# Fitting a minibinder to a Jannaschia lipoprotein

A tryptophan set between two prolines marks this site on the target, an ABC-type transport auxiliary lipoprotein component domain-containing protein from Jannaschia. All structures and binding effects here are computed, not measured, and may be mistaken.

Target: MTLTFSRLLLPLALTLSACGQTQYFAPPPVTTDLRVNVRAATVQVNEVSIPEYAVNQEIPIQQADGSLTTDTDRLWADLPDRAMQAALARHLNTITDARVAAEPWPLSGFPEVELSIFVEDMIVRANGTLSLTGTYAIKSETGRDRIQTFDLAAPVVDLASYPAILAAHEAAWLQLAEAVARDL

Starting binder, 67 residues: SAREQALRDFIEEVRIIIKNFLEMVEYAVRKGMKGEELRAALQEAQTKFERQFKYALRGFIFQLANN

Backbone model:
Amino acid sequence: MTLTFSRLLLPLALTLSACGQTQYFAPPPVTTDLRVNVRAATVQVNEVSIPEYAVNQEIPIQQADGSLTTDTDRLWADLPDRAMQAALARHLNTITDARVAAEPWPLSGFPEVELSIFVEDMIVRANGTLSLTGTYAIKSETGRDRIQTFDLAAPVVDLASYPAILAAHEAAWLQLAEAVARDL
Amino acid sequence: SAREQALRDFIEEVRIIIKNFLEMVEYAVRKGMKGEELRAALQEAQTKFERQFKYALRGFIFQLANN
């Protein structure tokens, strides 16, 4: 009666394999051909301010009814405000001829320019875009202080893909860096 | 380990924060700031230190919670 014994073991093996796993996502690097010569020699990127609904590890996605939902098994690999700050510093170093670093300032002396970012919205919209709105402020030792609003969007090529969602964030952050670079 | 690396990163970040605070204080004294000018400069240094430390600590706690 070997067949009966094998049937009892198969159901048990199936129940032992059911286990969910948390996945962590980081924005992929993106590039731009934009290059800008700027007056500033040094720029510090200050802490980025992000609203509470978007600053945590969960990734809010807007539904058709306007609600924001998250998936607790698919998370940011680093806090999104720290990731955005690092990305902006990286992009500005590539785009401009200034030396750019995230705070705390790692070079000698003081930064000539401090850049502060105040995000108002960072939302994956039901229409398939990442919306990025807010204000940036440039505090300059050698020029005029400036405050500008931004209202940016990047396509999410596949709303079912968290890699695509994170890529849209990096693309929007690059657009912001390009705007800031033209204003430095 | 990931936890040990998070600790090293936090320590290095705090070292830079302390260095920057001390440079701000030294600059104020060397420039001969006095009275309200000195008080304002030291308050700015303190405010930056406190904000930067809170931000660094939040990042460290996050790494410990996820590793």

Each mutant changes the parent, the best binder so far. Residues are the binder's unless assigned to the target.

## Mutant 1

Q: If Glu13→Asp were made, would binding suffer?

A: Yes, it is predicted to. Glu13, in helix 1, forms a salt bridge with target Arg82 and rests against target Pro104. Aspartate keeps the charge but may fall short of these partners; no reliable pose emerges to confirm this.

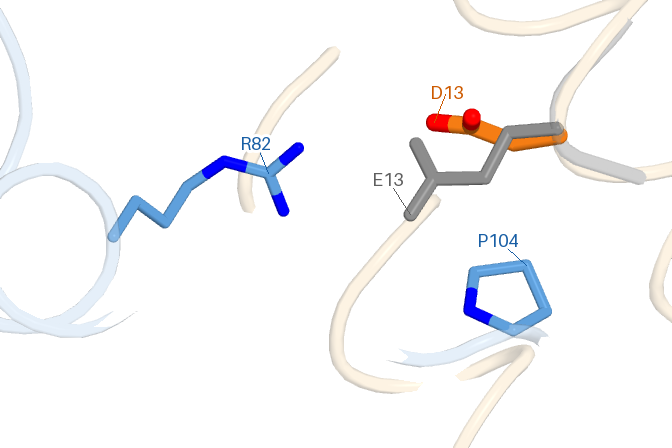
Glu13→Asp overlaid on the parent's pose near target Arg82 and Pro104, with the old side chain gray, the new orange and target residues blue. Only one of the repeated predictions is pictured each time, with dashes for its possible hydrogen bonds; the discussion ignores those that don't recur across predictions.

## Mutant 2

Q: Will the target be bound less tightly after Ile16→Met/Glu23→Ser/Ala56→Trp?

A: Yes, far less tightly by prediction. Ile16 lies against target Pro104, Glu23 grazes target Gly109 and Phe110, and Ala56 brushes target Arg82. Tryptophan might crowd the interface, but the pose is uncertain and no change is isolated.

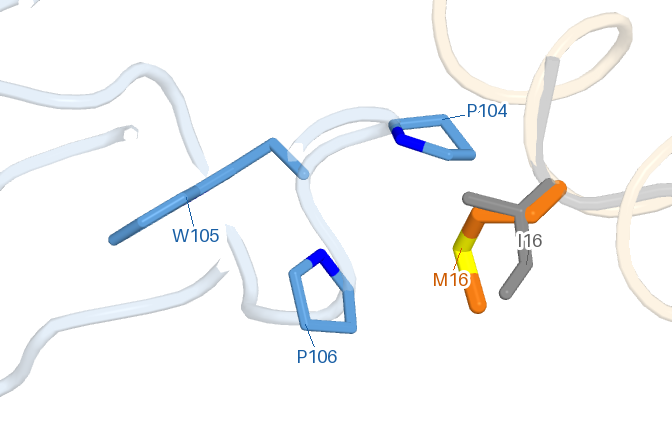
Ile16→Met overlaid on the parent's pose near target Pro104, Trp105 and Pro106.

## Mutant 3

Q: For binding, is Ala56→Leu/Arg58→Leu an upgrade or a downgrade?

A: A large predicted downgrade, with no dependable pose. In helix 2, Arg58 contacts target Leu79 and pairs with target Asp81, a salt bridge leucine cannot make. Added bulk at 56 may also contribute.

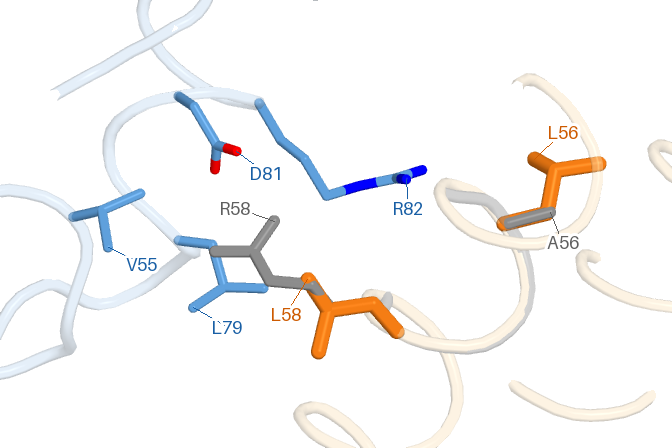
Ala56→Leu/Arg58→Leu overlaid on the parent's pose near target Leu79, Asp81 and Arg82.

## Mutant 4

Q: What is Lys19→Arg/Gly59→Tyr likely to do to binding?

A: Likely enhance it, so this becomes the parent. Both old residues scarcely reach the target. Arg19 hydrogen-bonds to the backbone of target Trp105 and Pro106, while Tyr59 lies against target Asp78 and Arg82 and hydrogen-bonds to the former. These gains apparently outweigh losses elsewhere, including Arg51's salt bridge to target Glu47, but neither change earns sole credit.

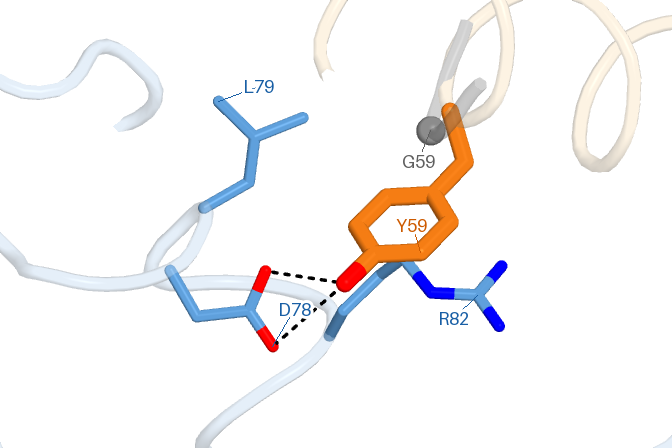
Gly59→Tyr beside target Asp78, Leu79 and Arg82.

## Mutant 5

Q: If Arg51→Lys/Gln52→Glu were made, would binding suffer?

A: Yes, severely, the prediction says, and no convincing pose appears. Both helix 2 residues engage target Glu103, Arg51 by a salt bridge and Gln52 by a hydrogen bond. Lysine preserves the positive charge, whereas glutamate brings one acid toward another.

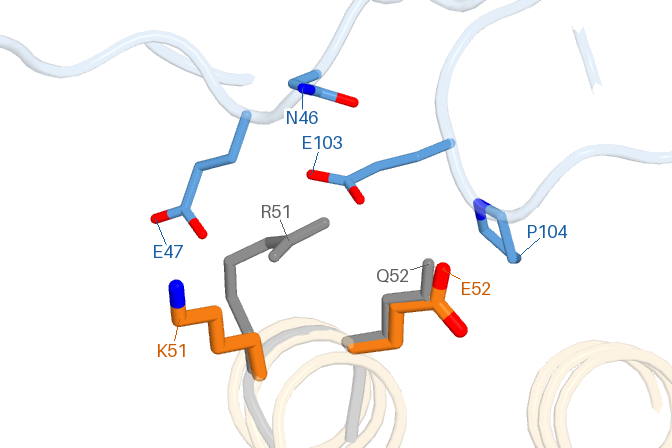
Arg51→Lys/Gln52→Glu overlaid on the parent's pose near target Glu47, Glu103 and Pro104.

## Mutant 6

Q: Will the target be bound less tightly after Gln52→Glu alone?

A: Yes, much less tightly in the model, again without a trustworthy pose. This change suffices without Lys51. It probably replaces the amide's hydrogen bond to target Glu103 with repulsion.

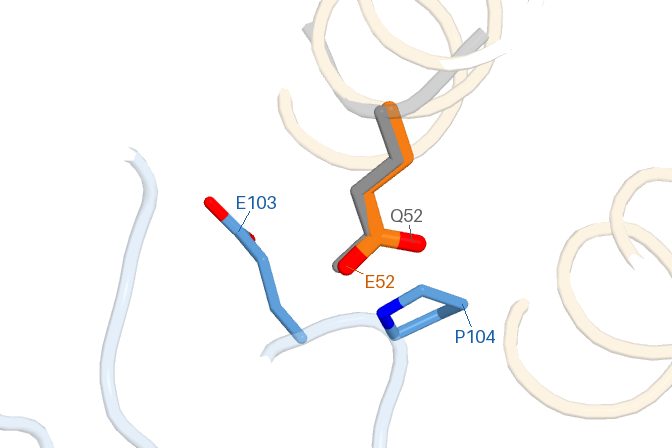
Gln52→Glu overlaid on the parent's pose near target Glu103 and Pro104.

## Mutant 7

Q: For binding, is Tyr27→Trp an upgrade or a downgrade?

A: Neither; a predicted sideways move, and the parent stays. Either ring in helix 1 meets target Phe110, so the larger one seems to add little.

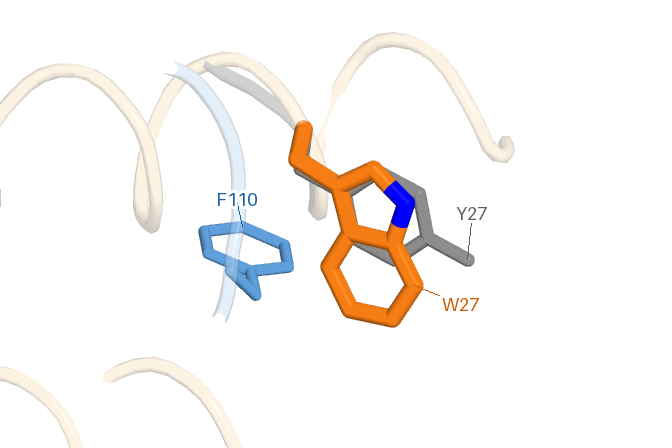
Tyr27→Trp beside target Phe110.

## Mutant 8

Q: What is Asn20→Leu likely to do to binding?

A: Likely diminish it greatly. Asn20, in helix 1, hydrogen-bonds to the backbone of target Trp105. Leucine cannot, and perhaps offers too little packing in exchange, though its pose is unresolved.

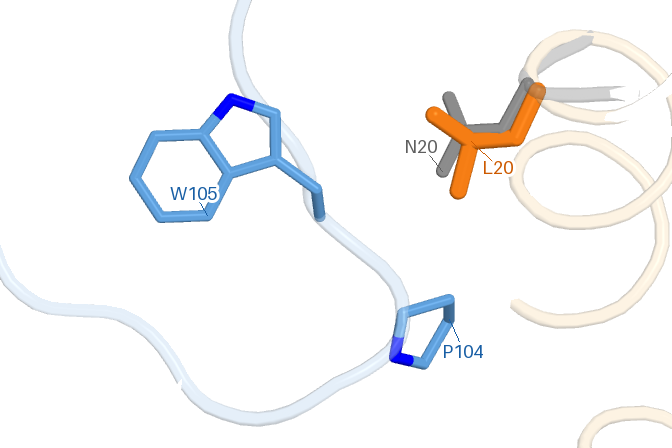
Asn20→Leu beside target Pro104 and Trp105.

## Mutant 9

Q: If Ile17→Val were made, would binding suffer?

A: No, it is expected to hold steady, and Ile17 stays. Both branched side chains touch target Pro104, suggesting the extra carbon is dispensable.

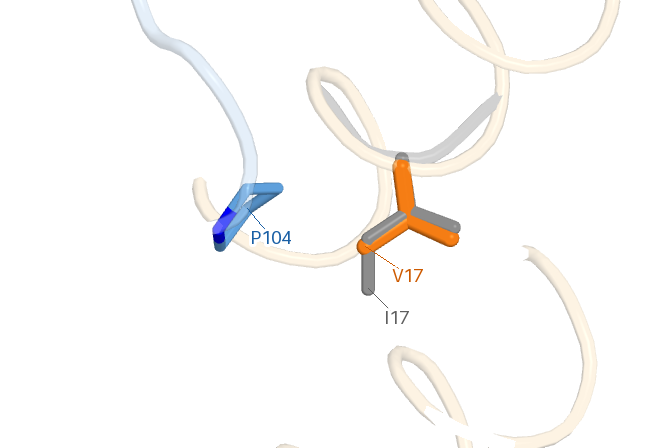
Ile17→Val beside target Pro104.

## Mutant 10

Q: Will the target be bound less tightly after Tyr55→Ser?

A: No, far more tightly by prediction, making this the parent. Tyr55, in helix 2, lies against target Glu47 and Arg82 and hydrogen-bonds to target Gln85. Serine instead hydrogen-bonds to target Arg82 through both side chain and backbone. A small polar residue may let the helix settle better here.

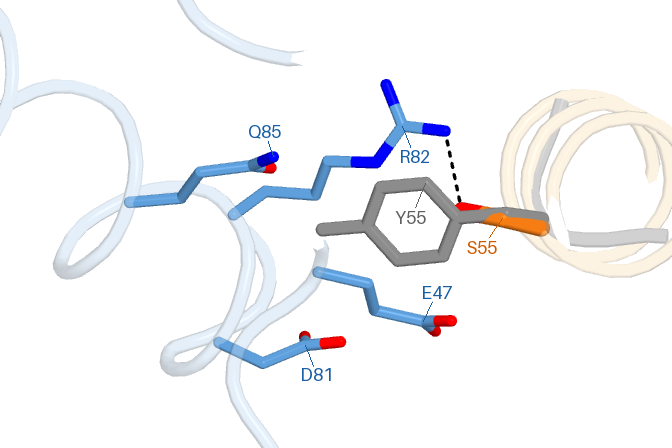
Tyr55→Ser among target Glu47, Asp81, Arg82 and Gln85.

## Mutant 11

Q: For binding, is Asn20→Phe an upgrade or a downgrade?

A: Neither, as modelled, so the parent stands. The backbone hydrogen bond goes, but the ring nestles against target Trp105, Phe110 and Pro111. This packing plausibly compensates where leucine's, on an earlier parent, did not.

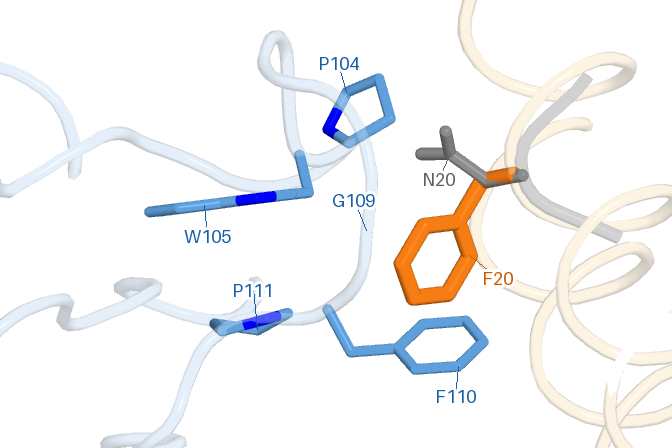
Asn20→Phe beside target Trp105, Phe110 and Pro111.

## Mutant 12

Q: What is Asn66→Gln likely to do to binding?

A: Likely nothing, and it is not kept. Near the binder's end, Asn66 hydrogen-bonds to target Gln57, whereas glutamine only skims target Tyr24, Gln57 and Ala77. That bond seems to matter little.

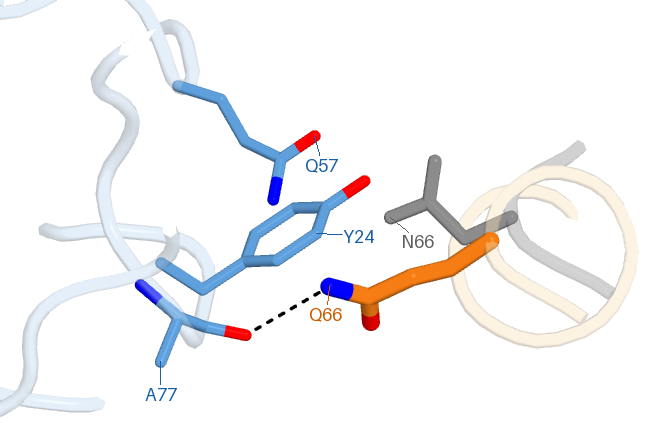
Asn66→Gln near target Tyr24, Gln57 and Ala77.

## Mutant 13

Q: If Glu13→Tyr/Gln52→Arg were made, would binding suffer?

A: Yes, the predicted loss is large. Arg52 gains a salt bridge to target Glu103 but leaves target Pro104. Tyr13 keeps touching that proline, yet the salt bridge to target Arg82 vanishes, as do Ser55's hydrogen bonds to it. Releasing this arginine may be the cost, though either change could be responsible.

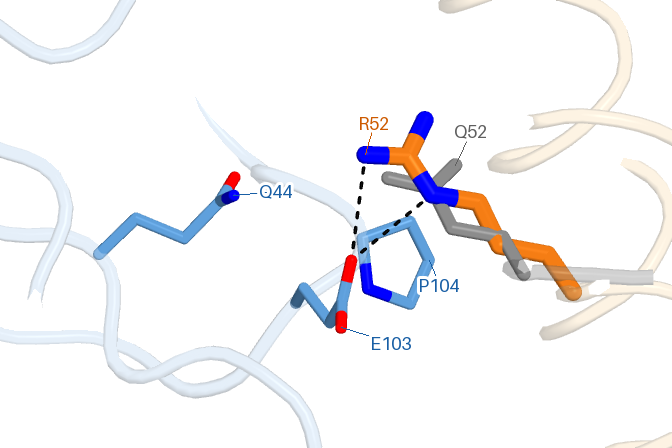
Gln52→Arg beside target Glu103 and Pro104.

## Mutant 14

Q: Will the target be bound less tightly after Met24→Leu/Phe62→Leu/Asn66→Arg?

A: Yes, far less tightly, as computed. Leu24 still meets target Phe110. Leu62 retains target Gln57 and Leu79 but loses phenylalanine's contact with target Asp78. Arg66 trades the bond to target Gln57 for one to target Ala77's backbone. The missing ring is a plausible but unisolated cause.

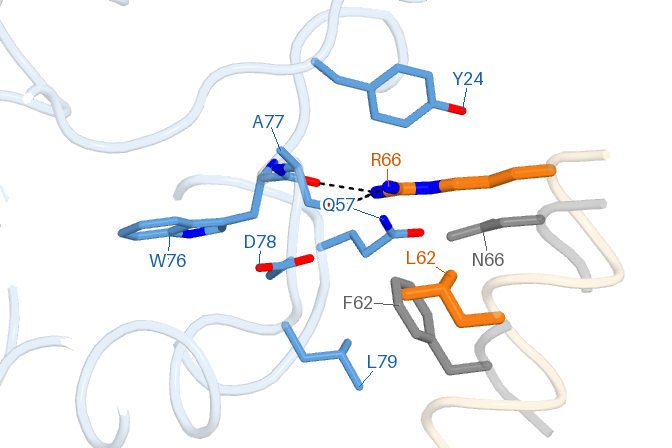
Phe62→Leu/Asn66→Arg near target Tyr24, Gln57, Ala77, Asp78 and Leu79.

## Mutant 15

Q: For binding, is Met33→Tyr an upgrade or a downgrade?

A: Neither is predicted, and the parent stays. In this binder loop, neither side chain makes lasting contact with the target.

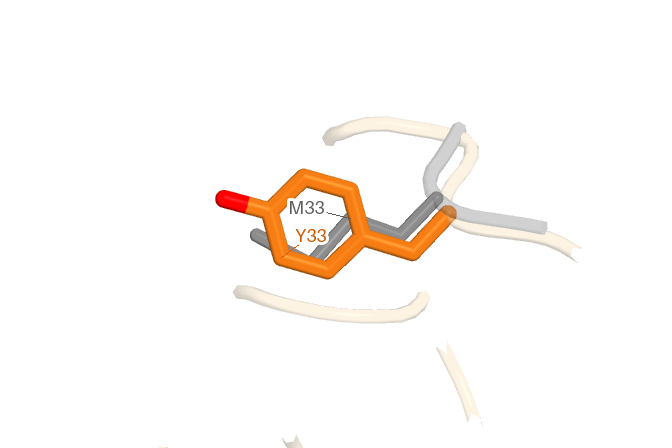
Met33→Tyr, with no target residue close enough to draw.

## Mutant 16

Q: What is Asn20→Phe/Ala65→Arg/Asn66→Gln likely to do to binding?

A: Likely enhance it, and all three are kept. Phe20 again trades a hydrogen bond for packing against target Trp105, Phe110 and Pro111. Gln66 now rests on target Tyr24 and hydrogen-bonds to target Gln57 and the backbone of target Ala77. Position 65 has no stable target contact before or after. Since Phe20 and Gln66 were each neutral alone, the gain may depend on the combination or on an indirect effect of Arg65.

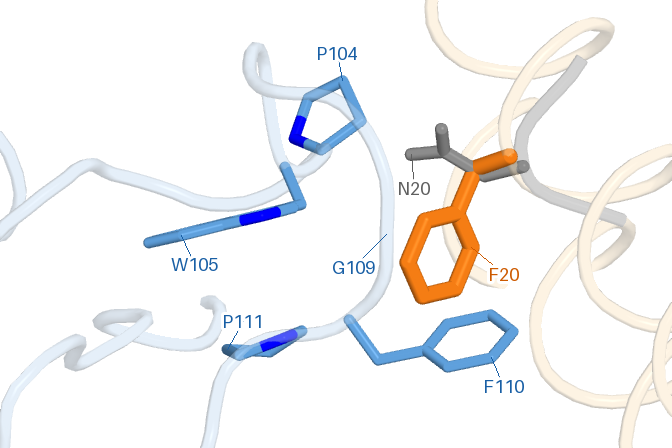
Asn20→Phe among target Pro104, Trp105, Phe110 and Pro111.

## What the target wants

Mutant 16 is the best design, predicted to bind far better than the start, with a confidently modelled interface. It carries Lys19→Arg/Asn20→Phe/Tyr55→Ser/Gly59→Tyr/Ala65→Arg/Asn66→Gln.

Final binder: SAREQALRDFIEEVRIIIRFFLEMVEYAVRKGMKGEELRAALQEAQTKFERQFKSALRYFIFQLRQN

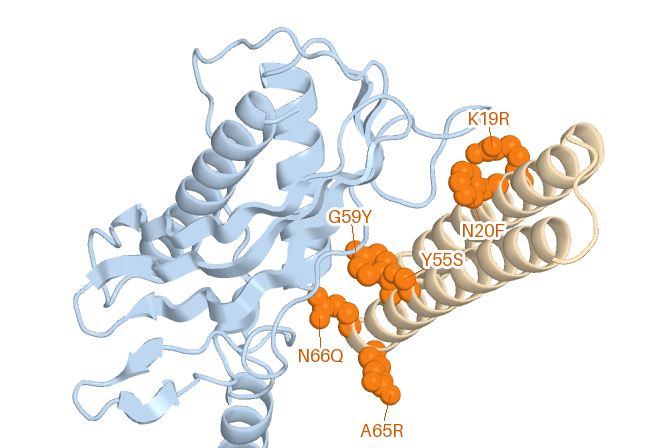
The final complex, target pale blue and binder pale orange, with side chains that differ from the start as orange spheres.

Along helix 1, the predictions favor covering the target's loop from Pro104 to Pro111 with nonpolar side chains at 16, 17 and 24 and an aromatic at 27. Arg19 bonds to that loop's backbone, and position 20 accepts asparagine or phenylalanine.

Around target Arg82, they favor full-length glutamate at 13 and small, polar serine at 55, the clearest single gain, with Tyr59 alongside. Helix 2 answers the target's acids with Lys48 for Glu114, Arg51 and neutral Gln52 for Glu103, and Arg58 for Asp81. Phe62 and an amide at 66 complete the interface near target Gln57.

The predictions argue against aspartate at 13, leucine at 20, glutamate at 52 and tyrosine at 55. Bulk at 56, arginine at 52 and leucine at 58 or 62 are also suspect, though tested only alongside other changes.